Researcher: The target is an HTH gntR-type domain-containing protein: MRSRISEGEHWPGTQLPTEAEYVESLGVSRTVVREAVARLAAEGLVEARQGKGVFVSETARYQAFQITRDELDNLSDVVQLLELRLGVETEMAGLAAERRSDVDLMDMRRQLKILGQSDVAMDRSVMADVAFHKAIAKASRNAYYVKLIEFLGVRLVPPRSMFLRRSEAYMGDSYRAVIGGEHEAILEAIAARDPDRAHSAARTHMSESLKRHRAIQKSMED

The starting design is a 64-residue minibinder: MSPKEKALAAQAEFLLIIALFELSDDDDEETRLRLIFAALEAFDAWREAVKEEEEEEKKKKKKK

A model of the two together, with the target as the first chain:
Amino acid sequence: MRSRISEGEHWPGTQLPTEAEYVESLGVSRTVVREAVARLAAEGLVEARQGKGVFVSETARYQAFQITRDELDNLSDVVQLLELRLGVETEMAGLAAERRSDVDLMDMRRQLKILGQSDVAMDRSVMADVAFHKAIAKASRNAYYVKLIEFLGVRLVPPRSMFLRRSEAYMGDSYRAVIGGEHEAILEAIAARDPDRAHSAARTHMSESLKRHRAIQKSMED
Amino acid sequence: MSPKEKALAAQAEFLLIIALFELSDDDDEETRLRLIFAALEAFDAWREAVKEEEEEEKKKKKKK
């Protein structure tokens, strides 16, 4: 049977980037790529074709992963992205404590002032939260952290805004005080140039954010 | 390629990159960061393709 590879498109049965492309672009070993492919093949998501590459399984169209847009937006994408942030933001906070300038601290403080204002609109509060974490990423002096937080911020509407845009109970002063305390602990550790304290404060904040989001998610399932 | 096929391809790539992340060396920060970035790009492509699929379904319903 003739291979039907079209011009950079995935037909028939969409072809994924090659093993060599993943190795080159992502810096992973061929062994790691082969193991990842084997895992997805065992789940019925892809098929490896000897000498031709990796293809999306025809079975995947009809059986395993038909998720509606509503399910994707509501089910766990925010929780999964918060799990990703937990690892990344804790490491970048430690680097920021080592590398920050006084100008970086001023930017972080400015964003925390906006977050602490009780009369700020929710969308502005969201953007200040993103800007606070972006200021930390900038202070880490690693451009990949900046790029990542820009993606996370744009794609992650804060967990409460995605599920609670209409609920005043989760945007009350008590909730703001808790979140403000978490953010302040990160800022103080960075100001003190204490990487271990910054790492711990960031982990606490991200873990507590994940717990709060999971609790809201669970309450909506009832 | 249909929006459904785009969505399936992006989903598969996202899950593959997550598997690469799980298998990567915990101490190789640069590689792990590249994988996170790639995962977020694949996730965005997935969301966009699902949105297109939903828009096509709405058009079908309006033509009744």
């Amino acid at each position: 049977m003739r291979s039907r590879i079209s011009e950079g498109e995935h037909w028939p049965g969409t072809q994924l980037p090659t093993e060599a492309e993943y190795v080159e672009s992502l810096g992973v070993s061929r062994t790691v790529v082969r193991e990842a492919v084997a895992r997805l093949a065992a789940e019925g998501l892809v098929e490896a074709r000897q000498g031709k590459g990796v293809f999306v399984s025809e079975t995947a169209r009809y059986q395993a992963f038909q998720i509606t847009r509503d399910e994707l937006d509501n089910l766990s994408d925010v929780v999964q992205l918060l799990e990703l942030r937990l690892g990344v933001e804790t490491e970048m906070a430690g680097l920021a404590a080592e590398r920050r300038s006084d100008v970086d601290l001023m930017d972080m403080r400015r964003q925390l002032k906006i977050l602490g204002q009780s009369d700020v609109a929710m969308d502005r509060s969201v953007m200040a939260d993103v800007a606070f974490h972006k200021a930390i990423a900038k202070a880490s002096r690693n451009a990949y952290y900046v790029k990542l937080i820009e993606f996370l911020g744009v794609r992650l509407v804060p967990p409460r805004s995605m599920f609670l845009r209409r609920s005043e109970a989760y945007m009350g002063d008590s909730y703001r005080a808790v979140i403000g305390g978490e953010h302040e602990a990160i800022l103080e550790a960075i100001a003190a140039r204490d990487p271990d304290r910054a790492h711990s404060a960031a982990r606490t904040h991200m873990s507590e954010s994940l717990k709060r989001h999971r609790a809201i998610q669970k309450s909506m399932e009832d | 390629m249909s929006p459904k096929e785009k969505a399936l391809a992006a989903q598969a790539e996202f899950l593959l990159i997550i598997a690469l992340f799980e298998l990567s060396d915990d101490d190789d920060e640069e590689t792990r960061l590249r994988l996170i970035f790639a995962a977020l790009e694949a996730f965005d492509a997935w969301r966009e393709a699902v949105k297109e699929e939903e828009e096509e379904e709405k058009k079908k319903k309006k033509k009744k």

Where do they meet?

Modeller: The binder's first helix lies across a largely hydrophobic patch formed by target Tyr22, Val32, Val33, Ala36, Val37 and Leu40, with a salt bridge to target Arg39. Its second helix reaches target Leu26 and Val28. All structures and binding outcomes here are computed, and none is measured.

Researcher: Binder Gln11 rests on target Phe65, Glu13 hydrogen-bonds to target Tyr22, and binder Leu16 sits in the hydrophobic patch. For binding, is p.Gln11Phe + p.Glu13His + p.Leu16Met one to keep or toss?

Modeller: Toss; predicted binding worsens. His13 and Met16 retain the old partners, but the binder shifts, Phe11 moves to target Arg155, and binder Leu15 also leaves target Phe65. That lost packing may be the cost.

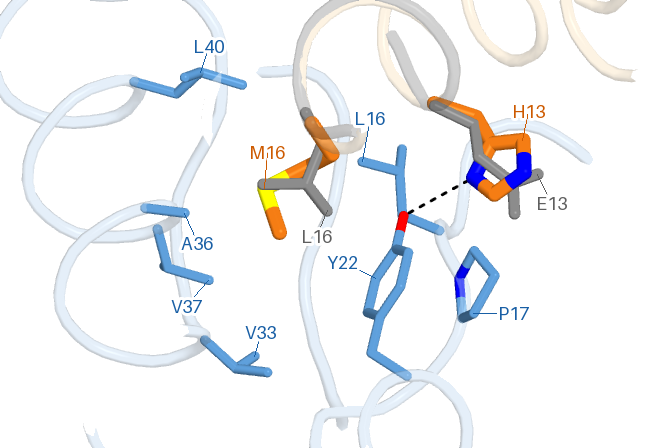
Substitutions p.Leu16Met + p.Glu13His with target Pro17, Tyr22 and Leu40; old side chains are gray, new ones orange and target residues blue. Throughout, dashed lines are the polar contacts of just the one model drawn; the discussion ignores those that don't recur across predictions.

Researcher: Binder Ala9 touches target Thr14 and Arg34 touches target Leu26, while Glu29 and Leu33 have no steady partners. Does p.Ala9Phe + p.Glu29Phe + p.Leu33Val + p.Arg34Trp reduce the binder's hold?

Modeller: Yes, the predicted hold is greatly reduced, and no reliable binding arrangement emerges. Three new aromatic side chains may be hard to accommodate, but none can be singled out.

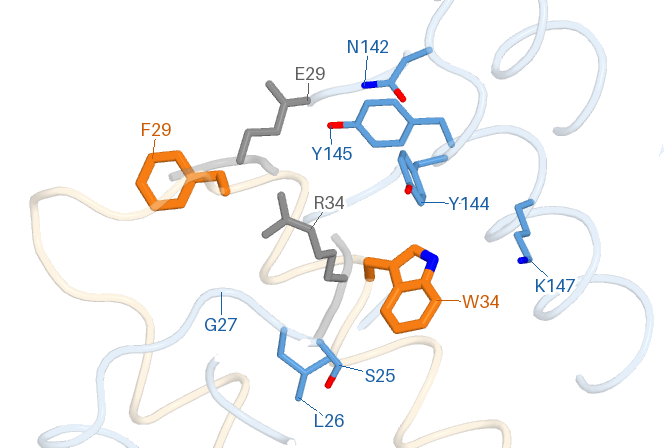
Substitutions p.Glu29Phe + p.Arg34Trp, overlaid on the earlier pose, with target Leu26, Gly27 and Tyr144.

Researcher: Binder Gln11 meets target Phe65, Leu35 lies against target Leu26 and Val28, and Asp44 has no stable contact. Tell me whether p.Gln11Ile + p.Leu35Trp + p.Asp44Glu binds better or worse than the parent, our best design so far.

Modeller: Far worse in the prediction, which cannot place the binder with confidence. Tryptophan may be too bulky for the spot Leu35 occupies.

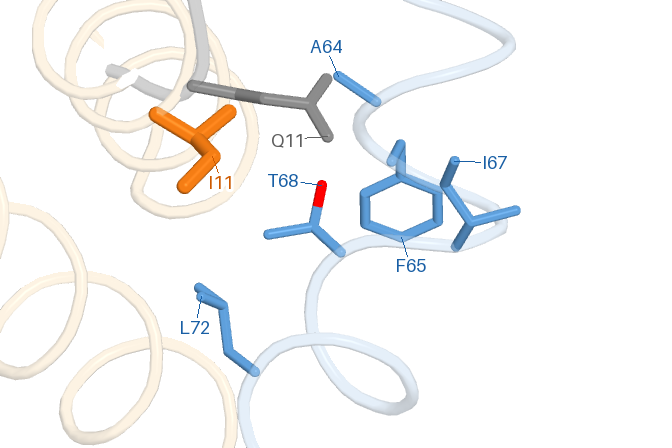
Substitution p.Gln11Ile with target Ala64, Phe65 and Ile67.

Researcher: What would you expect from p.Glu5Ala + p.Phe14Met + p.Leu16Lys + p.Leu35His? Binder Glu5 grazes target Trp11 and Thr14, Phe14 has no regular partner, and both leucines cover hydrophobic target residues.

Modeller: Expect much weaker binding, with no dependable pose. Lys16 would put a charge against target Val37 and Leu40, and stripping water from a charge is costly. The polar His35 may add to the problem.

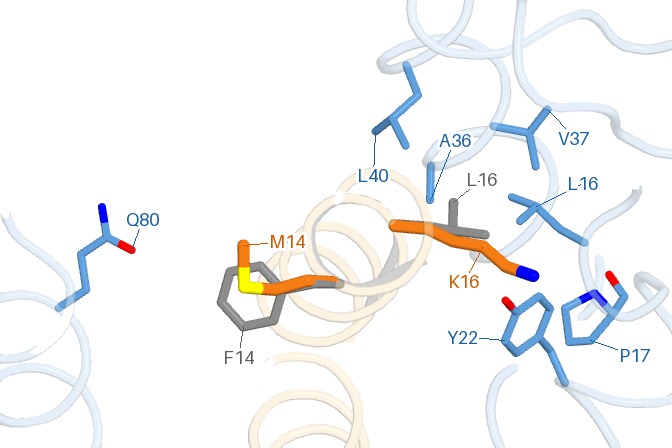
Substitutions p.Leu16Lys + p.Phe14Met, overlaid on the parent's pose, with target Tyr22, Val37 and Leu40.

Researcher: Binder Glu5 skims target Trp11 and Thr14, Ile36 brushes target Leu84, and Trp46 makes no steady contact. Is p.Glu5Tyr + p.Ile36Leu + p.Trp46Ile likely to strengthen binding?

Modeller: No, it is predicted to weaken it sharply, leaving the binder's placement uncertain. Those sparse contacts don't explain so large a loss.

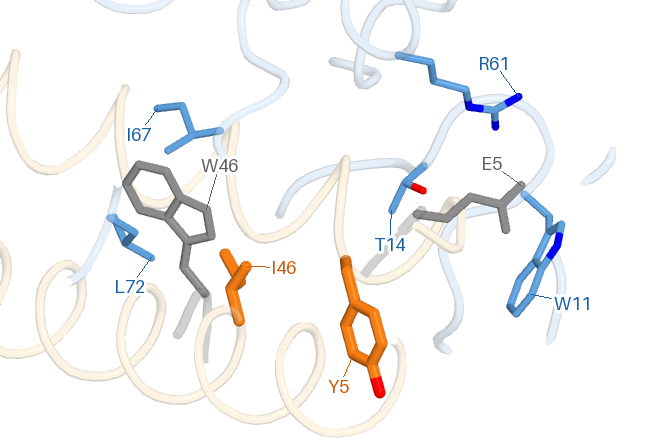
Substitutions p.Trp46Ile + p.Glu5Tyr, overlaid on the parent's pose, with target Trp11, Thr14 and Ile67.

Researcher: Binder Met1 contacts target Thr14, Leu8 contacts target Arg61, binder Leu16 fills the patch, and Ile36 just reaches target Leu84. Keep or toss p.Met1Phe + p.Leu8Met + p.Leu16Ile + p.Ile36Leu?

Modeller: Toss; modelled binding is far worse. Met8 adds target Val56 and Ala60, but Ile16 loses target Ala36 and Val37, and binder Glu13 loses its hydrogen bond. Isoleucine branches close to the backbone, so it may fit the patch poorly despite being hydrophobic.

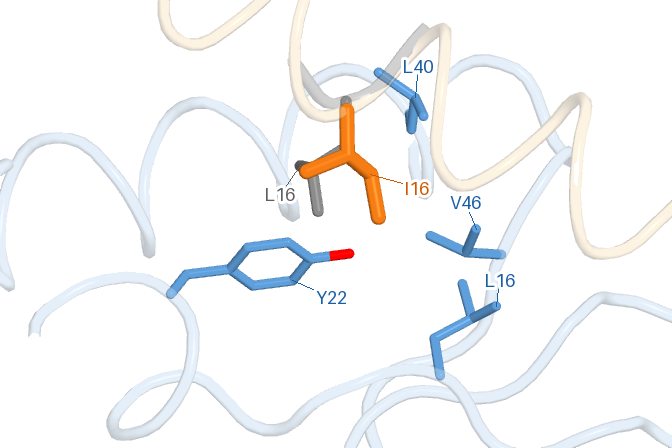
Substitution p.Leu16Ile with target Leu16, Tyr22 and Leu40.

Researcher: Binder Lys4 grazes target Arg61, Ala9 touches target Thr14, Glu13 bonds to target Tyr22, and binder Leu40 meets target Leu84. Does p.Lys4Glu + p.Ala9Tyr + p.Glu13His + p.Leu40Asp reduce the hold?

Modeller: No, the predicted hold becomes firmer, and this variant is the new parent. In a shifted pose, Glu4 forms a salt bridge with target Arg61, and Asp40 with target Arg165. Tyr9 spreads over target Ile5, Leu16, Pro17 and Val56, while His13 preserves the hydrogen bond. Complementary charges and broader packing plausibly share the credit.

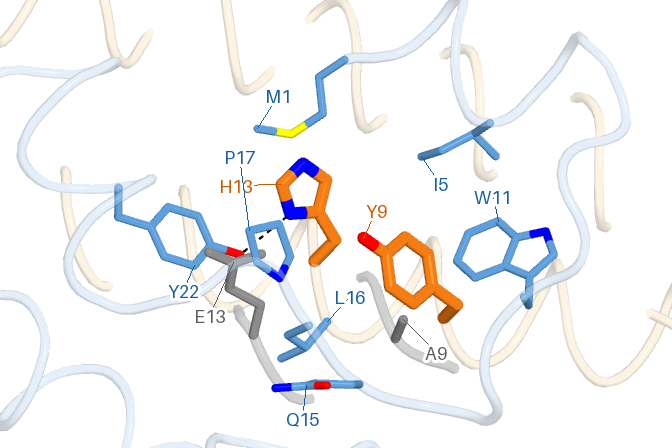
Substitutions p.Ala9Tyr + p.Glu13His with target Ile5, Leu16, Pro17 and Tyr22.

Researcher: Binder Leu20 now covers target Tyr22, Val32, Val33 and Ala36, and Glu22 pairs with target Arg39. Gln11 lightly touches target Leu45 and Ile67, as Phe37 does target Arg124. Tell me whether p.Gln11Ile + p.Leu20Ile + p.Glu22Leu + p.Phe37Lys binds better or worse.

Modeller: Worse, as modelled. Leu22 trades the salt bridge for contact with target Leu75, and Ile20 leaves target Ala36 while gaining target Leu26 and Val28. The lost charge pair may outweigh the new packing.

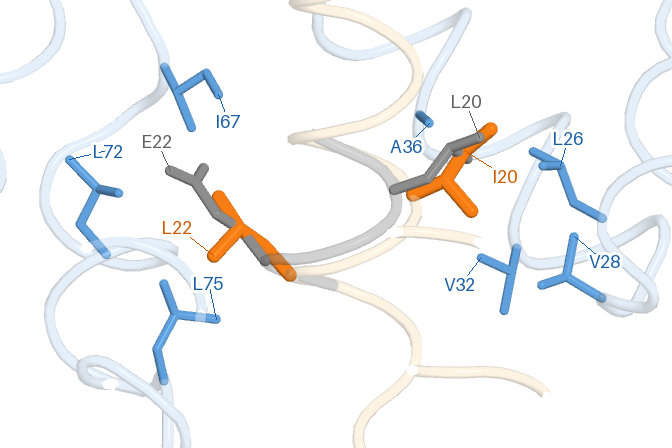
Substitutions p.Leu20Ile + p.Glu22Leu with target Leu26, Val28, Ala36 and Leu75.

Researcher: What would you expect from p.Phe14Ile + p.Leu16Arg + p.Glu41Asp? Binder Phe14 lacks a steady partner, Leu16 still occupies the patch, and Glu41 skims target Arg2.

Modeller: Expect far weaker binding, without a convincing docked arrangement. As with lysine, the likely trouble is a charge facing hydrophobic side chains.

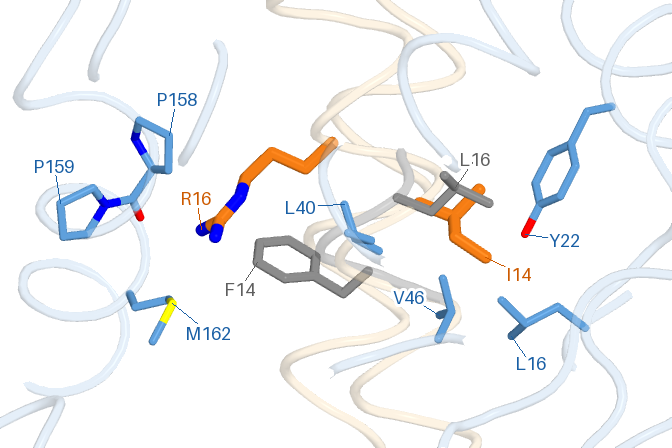
Substitutions p.Leu16Arg + p.Phe14Ile, overlaid on the parent's pose, with target Tyr22, Leu40 and Pro158.

Researcher: Binder Ala12 touches target Leu16, the binder's own Leu16 sits in the patch, and Ala39 has no stable contact. Is p.Ala12Val + p.Leu16Met + p.Ala39Ile likely to strengthen binding?

Modeller: Yes, the prediction favors it, so it becomes the parent. Met16 keeps leucine's partners and adds target Leu16, Val12 reaches target Val56, and Ile39 grazes target Pro158. As the pose shifts, binder Tyr9 hydrogen-bonds to the backbone of target Gln15. Fuller packing probably helps, though Met16 also appears in a losing variant, so its value may depend on its neighbors.

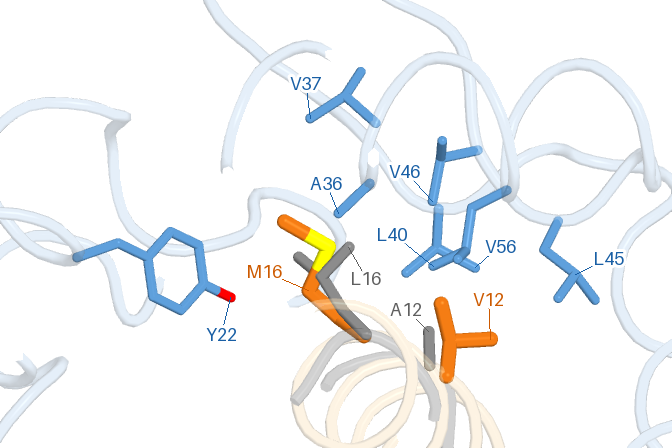
Substitutions p.Leu16Met + p.Ala12Val with target Tyr22, Leu40 and Val56.

Researcher: Binder Gln11 now hydrogen-bonds to target Thr68 and the backbone of target Ala64. Phe21 and Ile36 share target Pro158, and Leu33 meets target Asp123 and Met127. Keep or toss p.Gln11Phe + p.Phe21Leu + p.Leu33Glu + p.Ile36Arg?

Modeller: Toss; computed binding worsens. Phe11 lies against target Ala64 and Phe65 but cannot make glutamine's hydrogen bonds, and the other three positions lose steady contact. Either loss could matter.

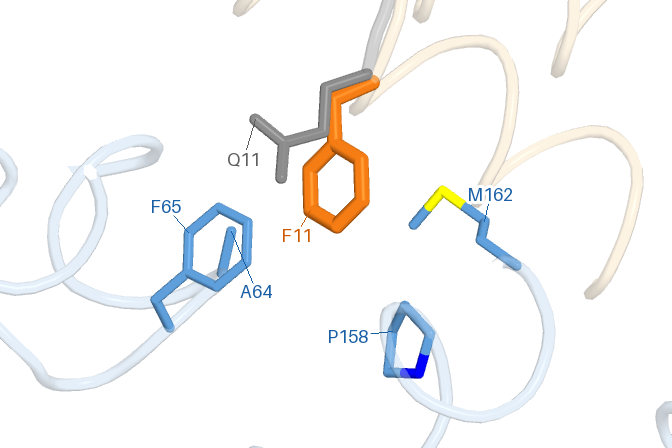
Substitution p.Gln11Phe with target Ala64 and Phe65.

Researcher: Binder Met16 and Leu20 cover the hydrophobic patch, and Asp44 pairs with target Arg166. Does p.Met16Glu + p.Leu20Val + p.Asp44Pro reduce the hold?

Modeller: Yes, the predicted hold falls steeply. Glu16 hydrogen-bonds to target Tyr22 but loses target Leu16, Ala36 and Val37, while Val20 reaches only target Val28. Pro44 gives up the salt bridge and may distort its helix. A new hydrogen bond apparently cannot repay all that.

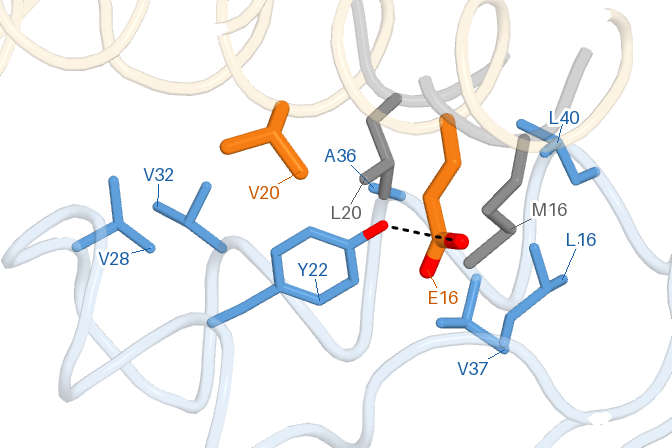
Substitutions p.Met16Glu + p.Leu20Val with target Tyr22, Val28 and Leu40.

Researcher: Binder Tyr9 lies along target Gly13 through Leu16, Thr31 hydrogen-bonds to the backbone of target Gly27, and Glu53 has no regular partner. Tell me whether p.Tyr9Leu + p.Thr31Ile + p.Glu53Tyr binds better or worse than the parent.

Modeller: Worse, by prediction. Leu9 touches target Trp11, Thr14 and Val56, Ile31 stays on target Gly27, and Tyr53 finds no partner. Removing the hydroxyls at 9 and 31 removes their bonds to the target's backbone, which may explain the decline.

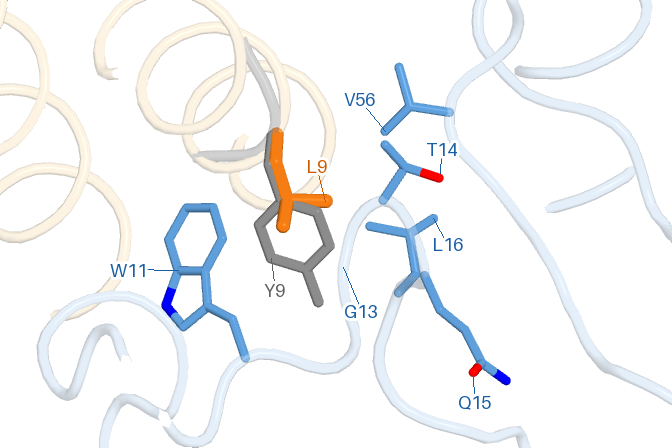
Substitution p.Tyr9Leu with target Trp11, Thr14, Gln15 and Val56.

Researcher: What would you expect from p.Met16Arg + p.Arg34Leu + p.Leu35Ala? Binder Met16 fills the patch, while Arg34 and Leu35 both lean on target Leu26.

Modeller: Expect much weaker binding and no trustworthy pose. A charge at position 16 is again suspect, and alanine probably leaves target Leu26 and Val28 poorly covered.

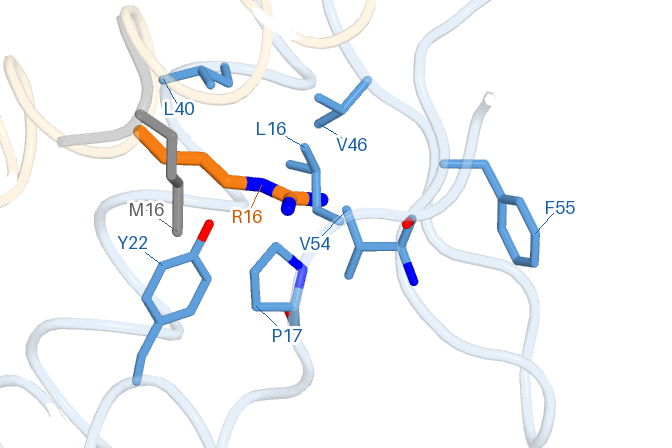
Substitution p.Met16Arg, overlaid on the parent's pose, with target Leu16, Tyr22 and Leu40.

Researcher: Binder Tyr9 bonds to target Gln15, Met16 occupies the patch, Glu22 pairs with target Arg39, and Arg34 touches target Leu26. Is p.Tyr9Phe + p.Met16Glu + p.Glu22Gly + p.Arg34Val likely to strengthen binding?

Modeller: No, predicted binding is far weaker, with no clear placement. Burying Glu16, losing the tyrosine hydroxyl and replacing a salt bridge with helix-loosening glycine could all contribute.

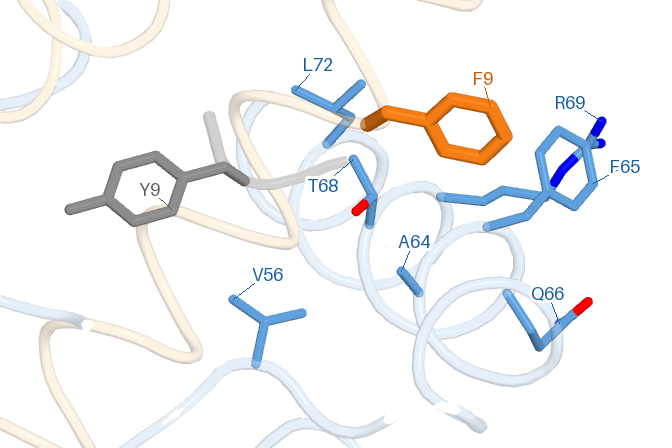
Substitution p.Tyr9Phe, overlaid on the parent's pose, with target Val56, Ala64 and Phe65.

Researcher: Binder Glu4 now only brushes target Arg61, Phe21 meets target Pro158, and Ile36 covers target Val157 and Pro158. Keep or toss p.Glu4Asp + p.Phe21Tyr + p.Ile36Tyr?

Modeller: Either. Predicted binding is about the same, so the parent stays. Asp4 forms a salt bridge with target Arg61, Tyr21 moves to target Met127, and Tyr36 retains target Val157. Binder Met1 and Tyr9 lose some packing, so gains and losses may cancel.

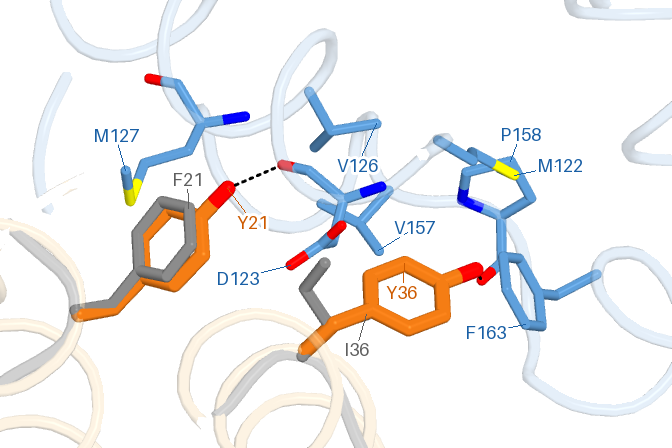
Substitutions p.Ile36Tyr + p.Phe21Tyr with target Met127, Val157 and Pro158.

Researcher: Which design is best overall?

Modeller: The one carrying p.Lys4Glu + p.Ala9Tyr + p.Ala12Val + p.Glu13His + p.Leu16Met + p.Ala39Ile + p.Leu40Asp. Its interface is confidently modelled, and its predicted binding is far better than the starting design's: MSPEEKALYAQVHFLMIIALFELSDDDDEETRLRLIFAIDEAFDAWREAVKEEEEEEKKKKKKK

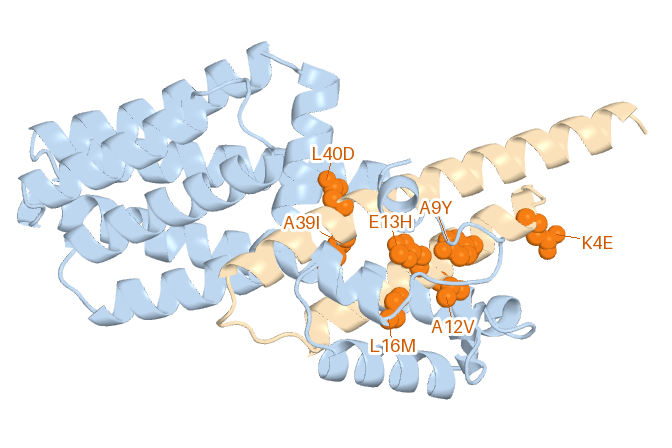
The whole final complex, with the target pale blue, the binder pale orange and side chains that differ from the start as orange spheres.

Researcher: What does this target want from a binder?

Modeller: The substitutions come in groups, so individual roles are inferences. The predictions favor a hydrophobic center: methionine or leucine at binder position 16, against target Tyr22, Ala36, Val37 and Leu40, supported by binder Val12, Leu20 and Leu35.

Around it, they favor side chains that hydrogen-bond to the target's backbone, namely binder Tyr9, Gln11 and Thr31. Acidic residues suit the target's arginines, with binder Glu22 facing target Arg39, and binder Asp40 and Asp44 facing target Arg165 and Arg166. Binder positions 21 and 36 appear to accept large hydrophobic or aromatic side chains.

Above all, the predictions argue against a charge at binder position 16, since every variant with one fares far worse. Isoleucine there is also suspect, and every variant replacing binder Gln11, Arg34 or Leu35 loses predicted binding.